Student: The target is an autophagy-related protein from Rhodamnia argentea.

Target sequence: MANSDFKLQRPFEMRRAEAARIREKYPDRIPVIVERADRSNISDIDKRKYLVPADITAGQLVYVVRKRIKLSPEKALFIFVKNTLPPTASLMSAIYEEFKDEDGFLYLTYSGENSFGFRAE

Starting minibinder sequence: QNENDEDTGGYHVIRLFKNEEEYLSFVRKSIEKAKEKGYNSLTQEEKSVLWDYAEDGKGEEYLKALQ

Predicted complex (target, then binder):
């Protein structure tokens, strides 16, 4: 529903070519776009393009993202892949194969609010 | 110090270390490499780790090492 700013700013063919080049240059990394959810009150991230080790878990990625945005300990952080909270034990390689976009990037959104998972309406 | 690409060509490479000693050793070697061969000789992983090091409030030691 909400579209990625990265997708809005770059044509598909450029995104596909970039993801392919990155995968060739960094074969053990996943090209990930991290963006704030539209309705989140959490601070915007100043870097949106990441290379994530393919052999770490989703839980390890959440921990890293939390530290890099310096979120206060009492605030929650949620990271979604296509409106789904991936299980913490899932490998990023498995998540990439299941959820990668047609352009070759994996798109993640983060939120400090629990306003996800409203009804399927 | 303005190696910030506008994110059109720059990526932040995430790297996990087993412990603080390995992290700081990597940082030290990266700083030594930058002093010897120039900052642009660093890989994107090295630059990303140094960026994180500076952000963690340890950047004063990094800046002193570059002087």

Tutor: The structures and binding outcomes here are all predictions, with no measurements behind them.

Student: Is binding to the target diminished in the binder's Y11A+I14M variant?

Tutor: Yes, predicted binding is diminished, so the start remains the running best. Binder Tyr11 hydrogen-bonds to target Glu18 and nestles against Ile22, Lys49, Tyr50, Leu51 and Phe105, while binder Ile14 lies against target Tyr50, Pro53 and Val64. The variant cannot be placed reliably. Losing the ring probably leaves a hole, but either mutation could be responsible.

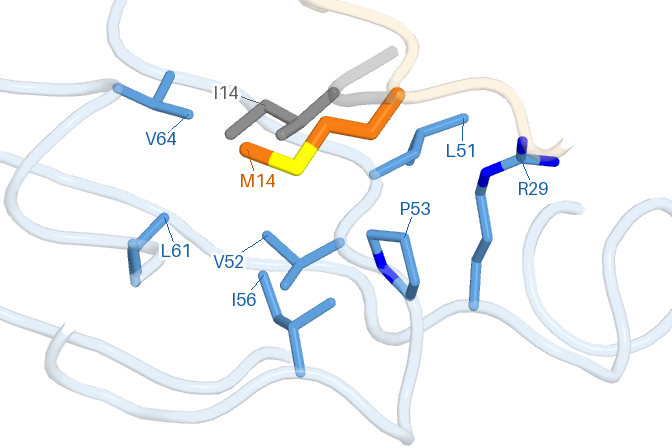
I14M near target Leu51, Pro53 and Val64, with the old side chain gray, the new one orange and target residues blue. Here and below, any dashes link polar atoms that lie close in one sampled model; some don't hold up in repeat predictions, and the text doesn't count them.

Student: Suppose someone swaps in D52P+E55L. Is that an upgrade?

Tutor: No, a predicted downgrade. On the binder's second helix, Asp52 and Glu55 form salt bridges with target Arg68 and Lys70, respectively. This design removes both charges, and proline may also distort the helix, though its new contacts are uncertain.

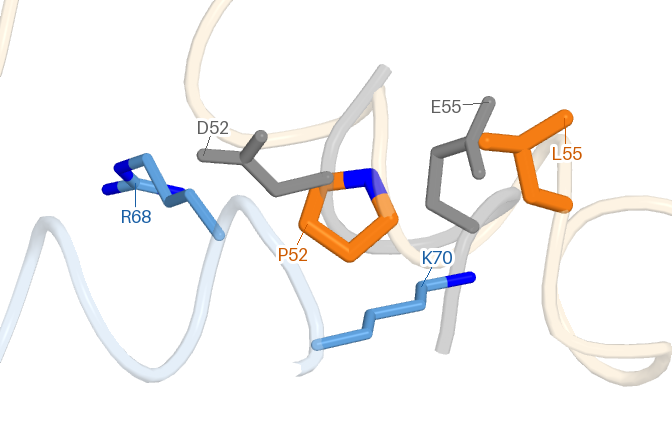
D52P+E55L overlaid on the earlier pose, beside target Arg68 and Lys70.

Student: What is the net effect of N4E on binding?

Tutor: No net effect is predicted, and it is not kept. Neither asparagine nor glutamate at this binder loop position makes lasting contact with the target.

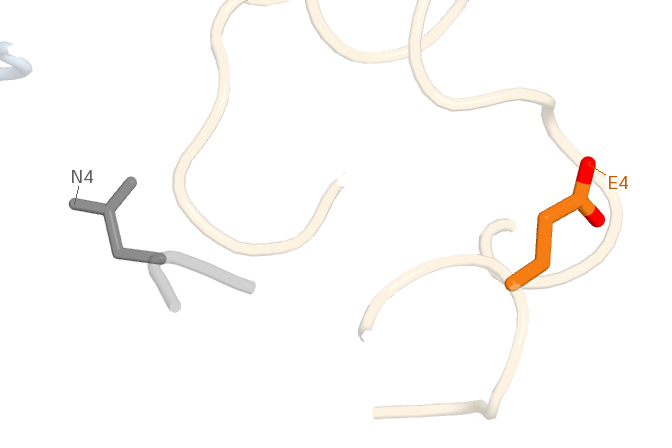
N4E, with no target residue near enough to draw.

Student: Is I14D+L16I predicted to bind more strongly?

Tutor: No, it appears to bind far more weakly. Binder Ile14 covers a hydrophobic patch, and Leu16, in the same loop, rests on target Ile56 and Gln60. The variant has no dependable pose. Burying aspartate's charge is a likely cost, although this pair does not isolate it.

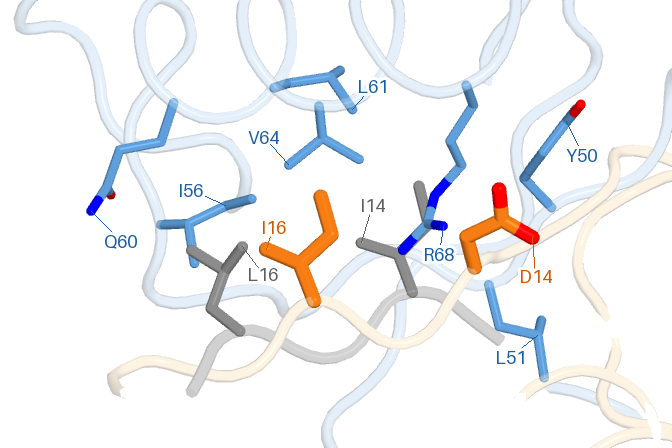
I14D+L16I overlaid on the earlier pose, near target Tyr50, Ile56, Gln60 and Val64.

Student: Does G9Y+H12R favour or disfavour binding?

Tutor: It does neither in the predictions, so the start stays. Binder loop position 9 only grazes target Lys49, before and after. Binder Arg12, like histidine, forms backbone hydrogen bonds with target Lys49 and Leu51 and leans on Tyr50 and Arg68. Its charge sits close to that of target Arg68, a cost perhaps offset by a new salt bridge from binder Asp7 to target Lys25.

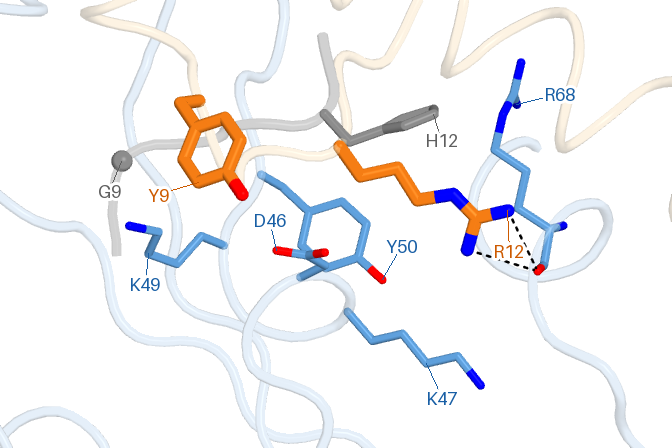
G9Y+H12R with target Lys49, Tyr50 and Arg68.

Student: Is binding diminished with I14N alone?

Tutor: Yes, predicted binding is greatly diminished, and no convincing pose emerges. Binder Ile14 pairs its backbone with target Leu51 and sets its side chain against Tyr50, Pro53 and Val64. Asparagine is similar in size but polar, which suggests that this patch needs a hydrophobic partner and rejects even an uncharged amide.

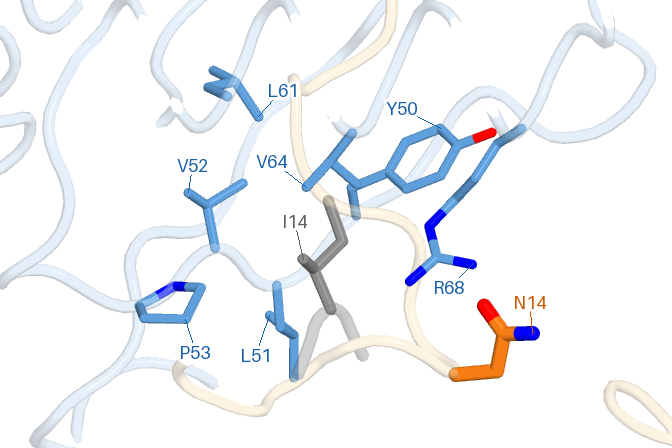
I14N overlaid on the earlier pose, among target Tyr50, Pro53 and Val64.

Student: Would swapping in L16K be an upgrade?

Tutor: Yes, a predicted upgrade, and it becomes the running best. Binder Leu16 touches target Ile56 and Gln60. Lysine keeps the Ile56 contact and reaches target Asp55, forming a salt bridge and a hydrogen bond to its backbone. A carbon chain with a charged tip seems to suit these neighbouring greasy and acidic residues. The pose also shifts, bringing binder Glu61 and Ala65 onto target Tyr63 while binder Tyr11 and Ile14 lose some packing, so the gain may not be purely local.

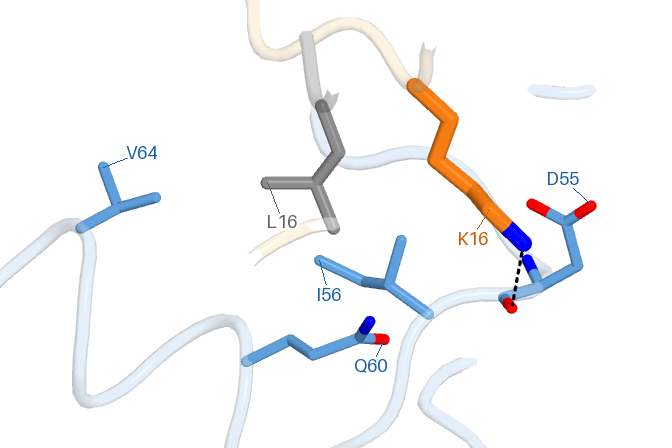
L16K beside target Asp55, Ile56 and Gln60.

Student: What is the net effect of adding R15E+E55W to the running best?

Tutor: A large net loss in predicted binding. Binder loop residue Arg15 only brushes target Arg29 and Pro53, whereas binder Glu55 pairs with target Lys70 in the starting design. Replacing that acid with a bulky ring may be costly, but with two mutations and no trustworthy pose, the cause stays open.

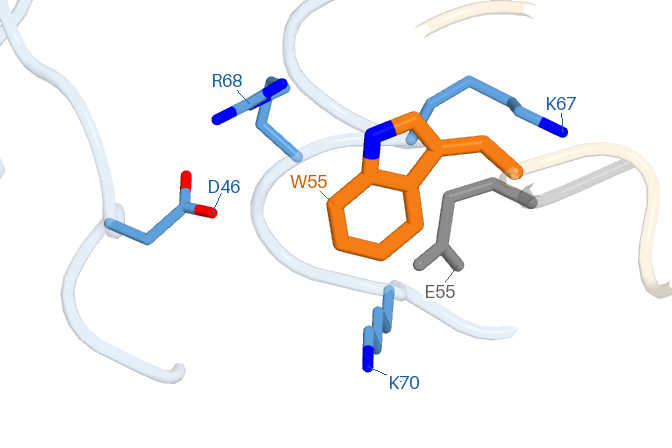
E55W overlaid on the earlier pose, near target Lys67, Arg68 and Lys70.

Student: Is D5T+D52K predicted to bind more strongly?

Tutor: No, it appears to bind far more weakly, and its placement is uncertain. Neither binder Asp5 nor Asp52 holds a steady contact in the running best, so the contacts do not explain this. Possibly lysine is repelled by the target's basic Lys67, Arg68 and Lys70.

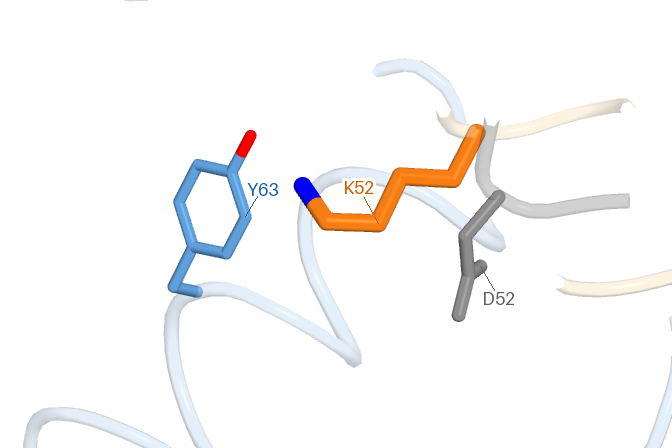
D52K overlaid on the earlier pose, with target Tyr63.

Student: Does H12F favour or disfavour binding?

Tutor: Neither, by prediction, so histidine stays. Binder Phe12 keeps the backbone bonds to target Lys49 and Leu51 and the packing against Tyr50 and Arg68, but gives up histidine's hydrogen bond to Arg68. Other contacts come and go. Since arginine is also tolerated, the backbone pairing probably matters more here than the particular side chain.

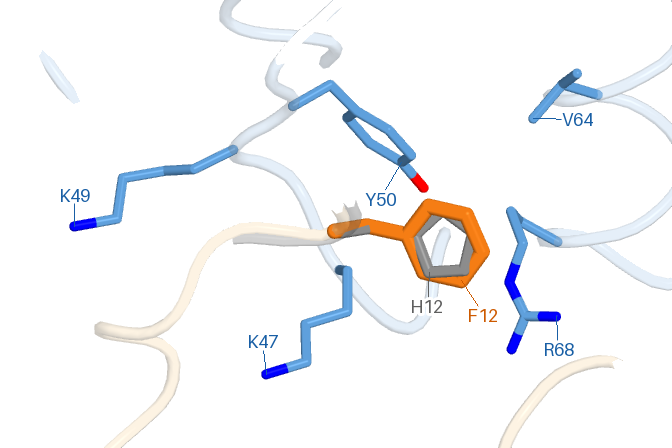
H12F beside target Lys49, Tyr50 and Arg68.

Student: Is binding diminished in the T8R+G9A design?

Tutor: No, predicted binding is enhanced, and both mutations join the running best. The local contacts offer little explanation: binder loop residue 8 lies against target Tyr26 and Leu51 either way, and residue 9 still only skims target Lys49. Binder Tyr11 regains target Phe105, while binder Glu61 and Ala65 leave target Tyr63. Alanine might stiffen the loop, but neither mutation can take the credit alone.

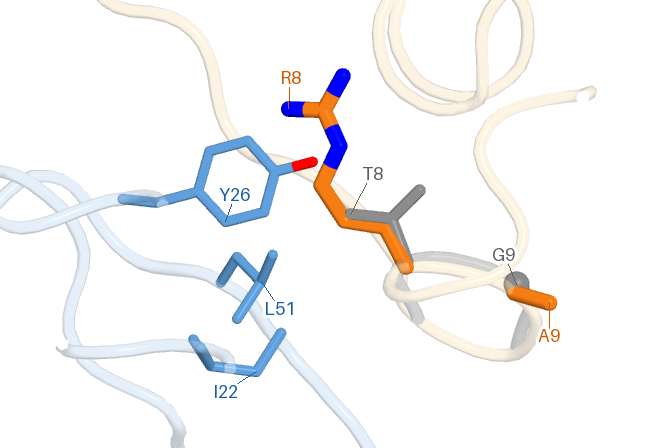
T8R+G9A near target Ile22, Tyr26 and Leu51.

Student: Suppose D5F+D7Y goes in. Is that an upgrade?

Tutor: No, a steep predicted downgrade, with no reliable pose. Binder Asp5 has no lasting partner, but Asp7 in the same loop forms a salt bridge with target Lys25 and both touches and hydrogen-bonds to Tyr26. Losing that acid is a plausible cause, though the added phenylalanine may contribute.

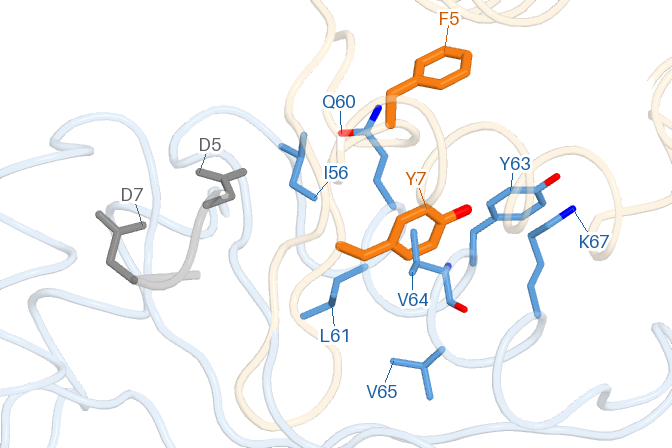
D5F+D7Y overlaid on the earlier pose, with target Ile56, Gln60, Tyr63 and Val64.

Student: What is the net effect of W51E+L66F?

Tutor: A large net gain in predicted binding, making this the running best. In the binder's second helix, Trp51 rests on target Arg68, and Glu51 replaces that contact with a backbone hydrogen bond. In the third helix, Leu66 has no steady partner, whereas Phe66 lies against target Gln60 and Tyr63. Binder Asp52 also regains its salt bridge to target Arg68, though binder Lys16 loses its bridge to target Asp55. An extra acid near a basic patch and a ring against a tyrosine could both help.

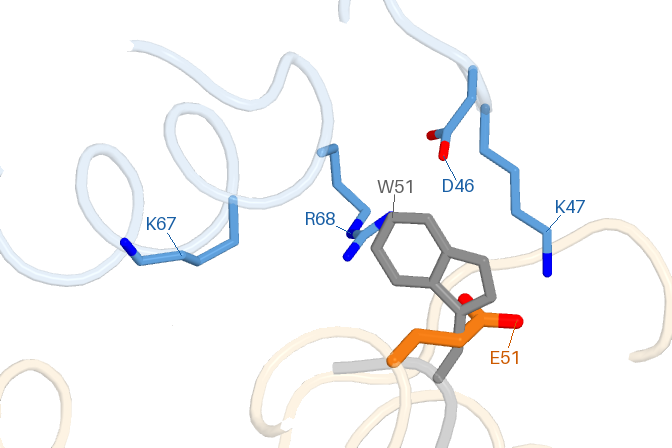
W51E near target Lys47, Lys67 and Arg68.

Student: Is R8T+E55A predicted to bind more strongly?

Tutor: No, it appears to bind more weakly. Binder Ala55 still touches target Lys67 but loses glutamate's packing and salt bridge with Lys70. Binder Thr8 keeps the contacts with target Tyr26 and Leu51, yet neighbouring binder Asp7 lets go of that tyrosine. Either loss could matter.

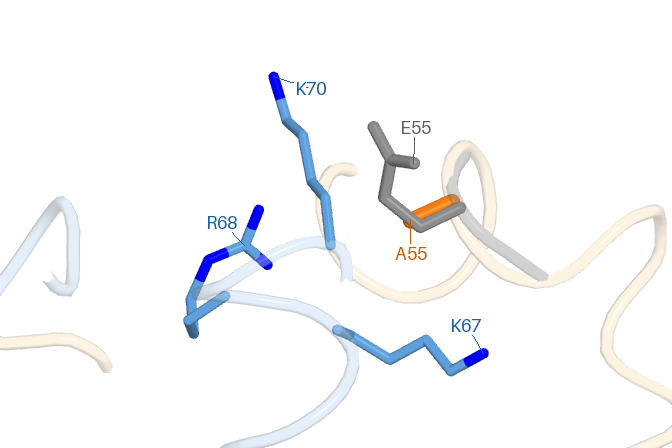
E55A beside target Lys67, Arg68 and Lys70.

Student: Does R8I+F66L favour or disfavour binding?

Tutor: It is predicted to disfavour binding. Binder Leu66 reaches target Gln60 but, unlike phenylalanine, misses Tyr63, and binder Asp56 loses its hydrogen bond to that tyrosine. Binder Ile8 still meets target Tyr26 and Leu51. This fits a useful ring at position 66, although removing Arg8 may also cost something.

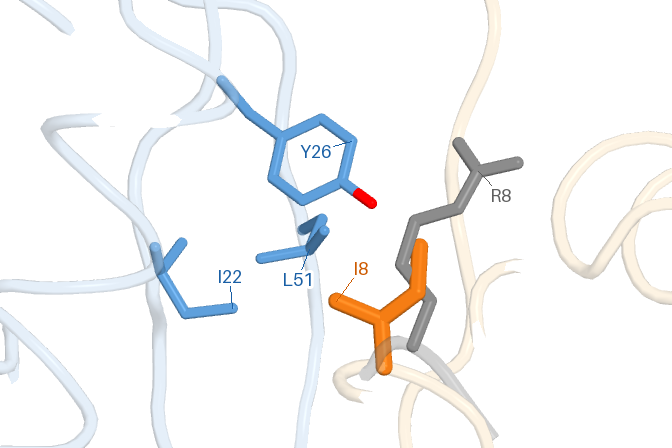
R8I near target Ile22, Tyr26 and Leu51.

Student: Is binding diminished with Q44Y?

Tutor: No, predicted binding is about the same, and the running best stands. Gln44, on the binder's second helix, hardly reaches target Lys47, and tyrosine finds no steady partner, so this position seems peripheral.

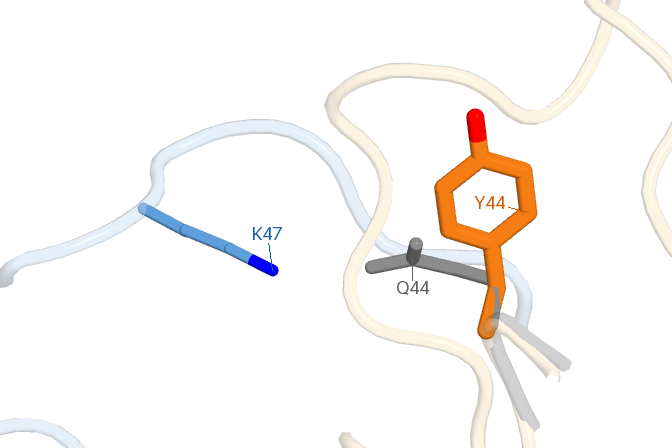
Q44Y with target Lys47.

Student: Which design comes out best overall?

Tutor: The one carrying T8R+G9A+L16K+W51E+L66F, which is predicted to bind far better than the start.

Its sequence: QNENDEDRAGYHVIRKFKNEEEYLSFVRKSIEKAKEKGYNSLTQEEKSVLEDYAEDGKGEEYLKAFQ

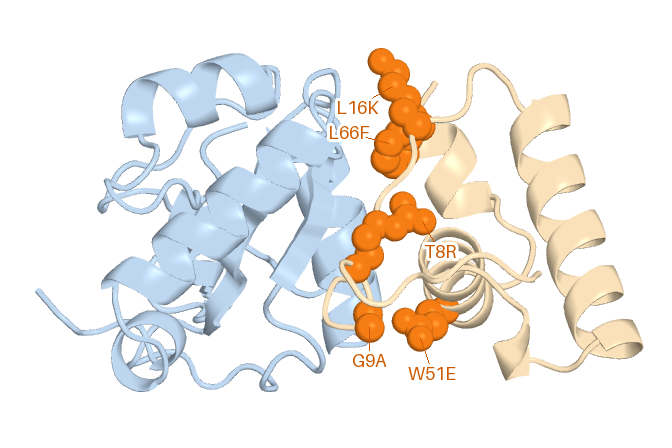
The whole final complex, with the target pale blue, the binder pale orange and side chains that differ from the start as orange spheres.

Student: So what does this target want from a binder?

Tutor: The predictions favour a loop whose backbone, at positions 12 and 14, pairs with the target strand at Lys49 and Leu51. Binder Tyr11 and a hydrophobic Ile14 appear to anchor it, while position 12 accepts histidine, arginine or phenylalanine. On either side, they favour binder Asp7 by target Lys25 and Tyr26, the binder's Arg8 and Ala9 together, and binder Lys16 by target Asp55 and Ile56.

On the helices, they favour acids at binder positions 51, 52 and 55, facing target Lys67, Arg68 and Lys70, and an aromatic ring at binder position 66 against target Tyr63. Binder Glu45 also pairs with target Arg29, though no mutation tests it.

The clearest thing to avoid is a polar side chain at binder position 14. Designs that remove the binder's Tyr11 or Phe66 ring, or its acids at 7, 52 or 55, also lose predicted binding, though that evidence comes from paired mutations.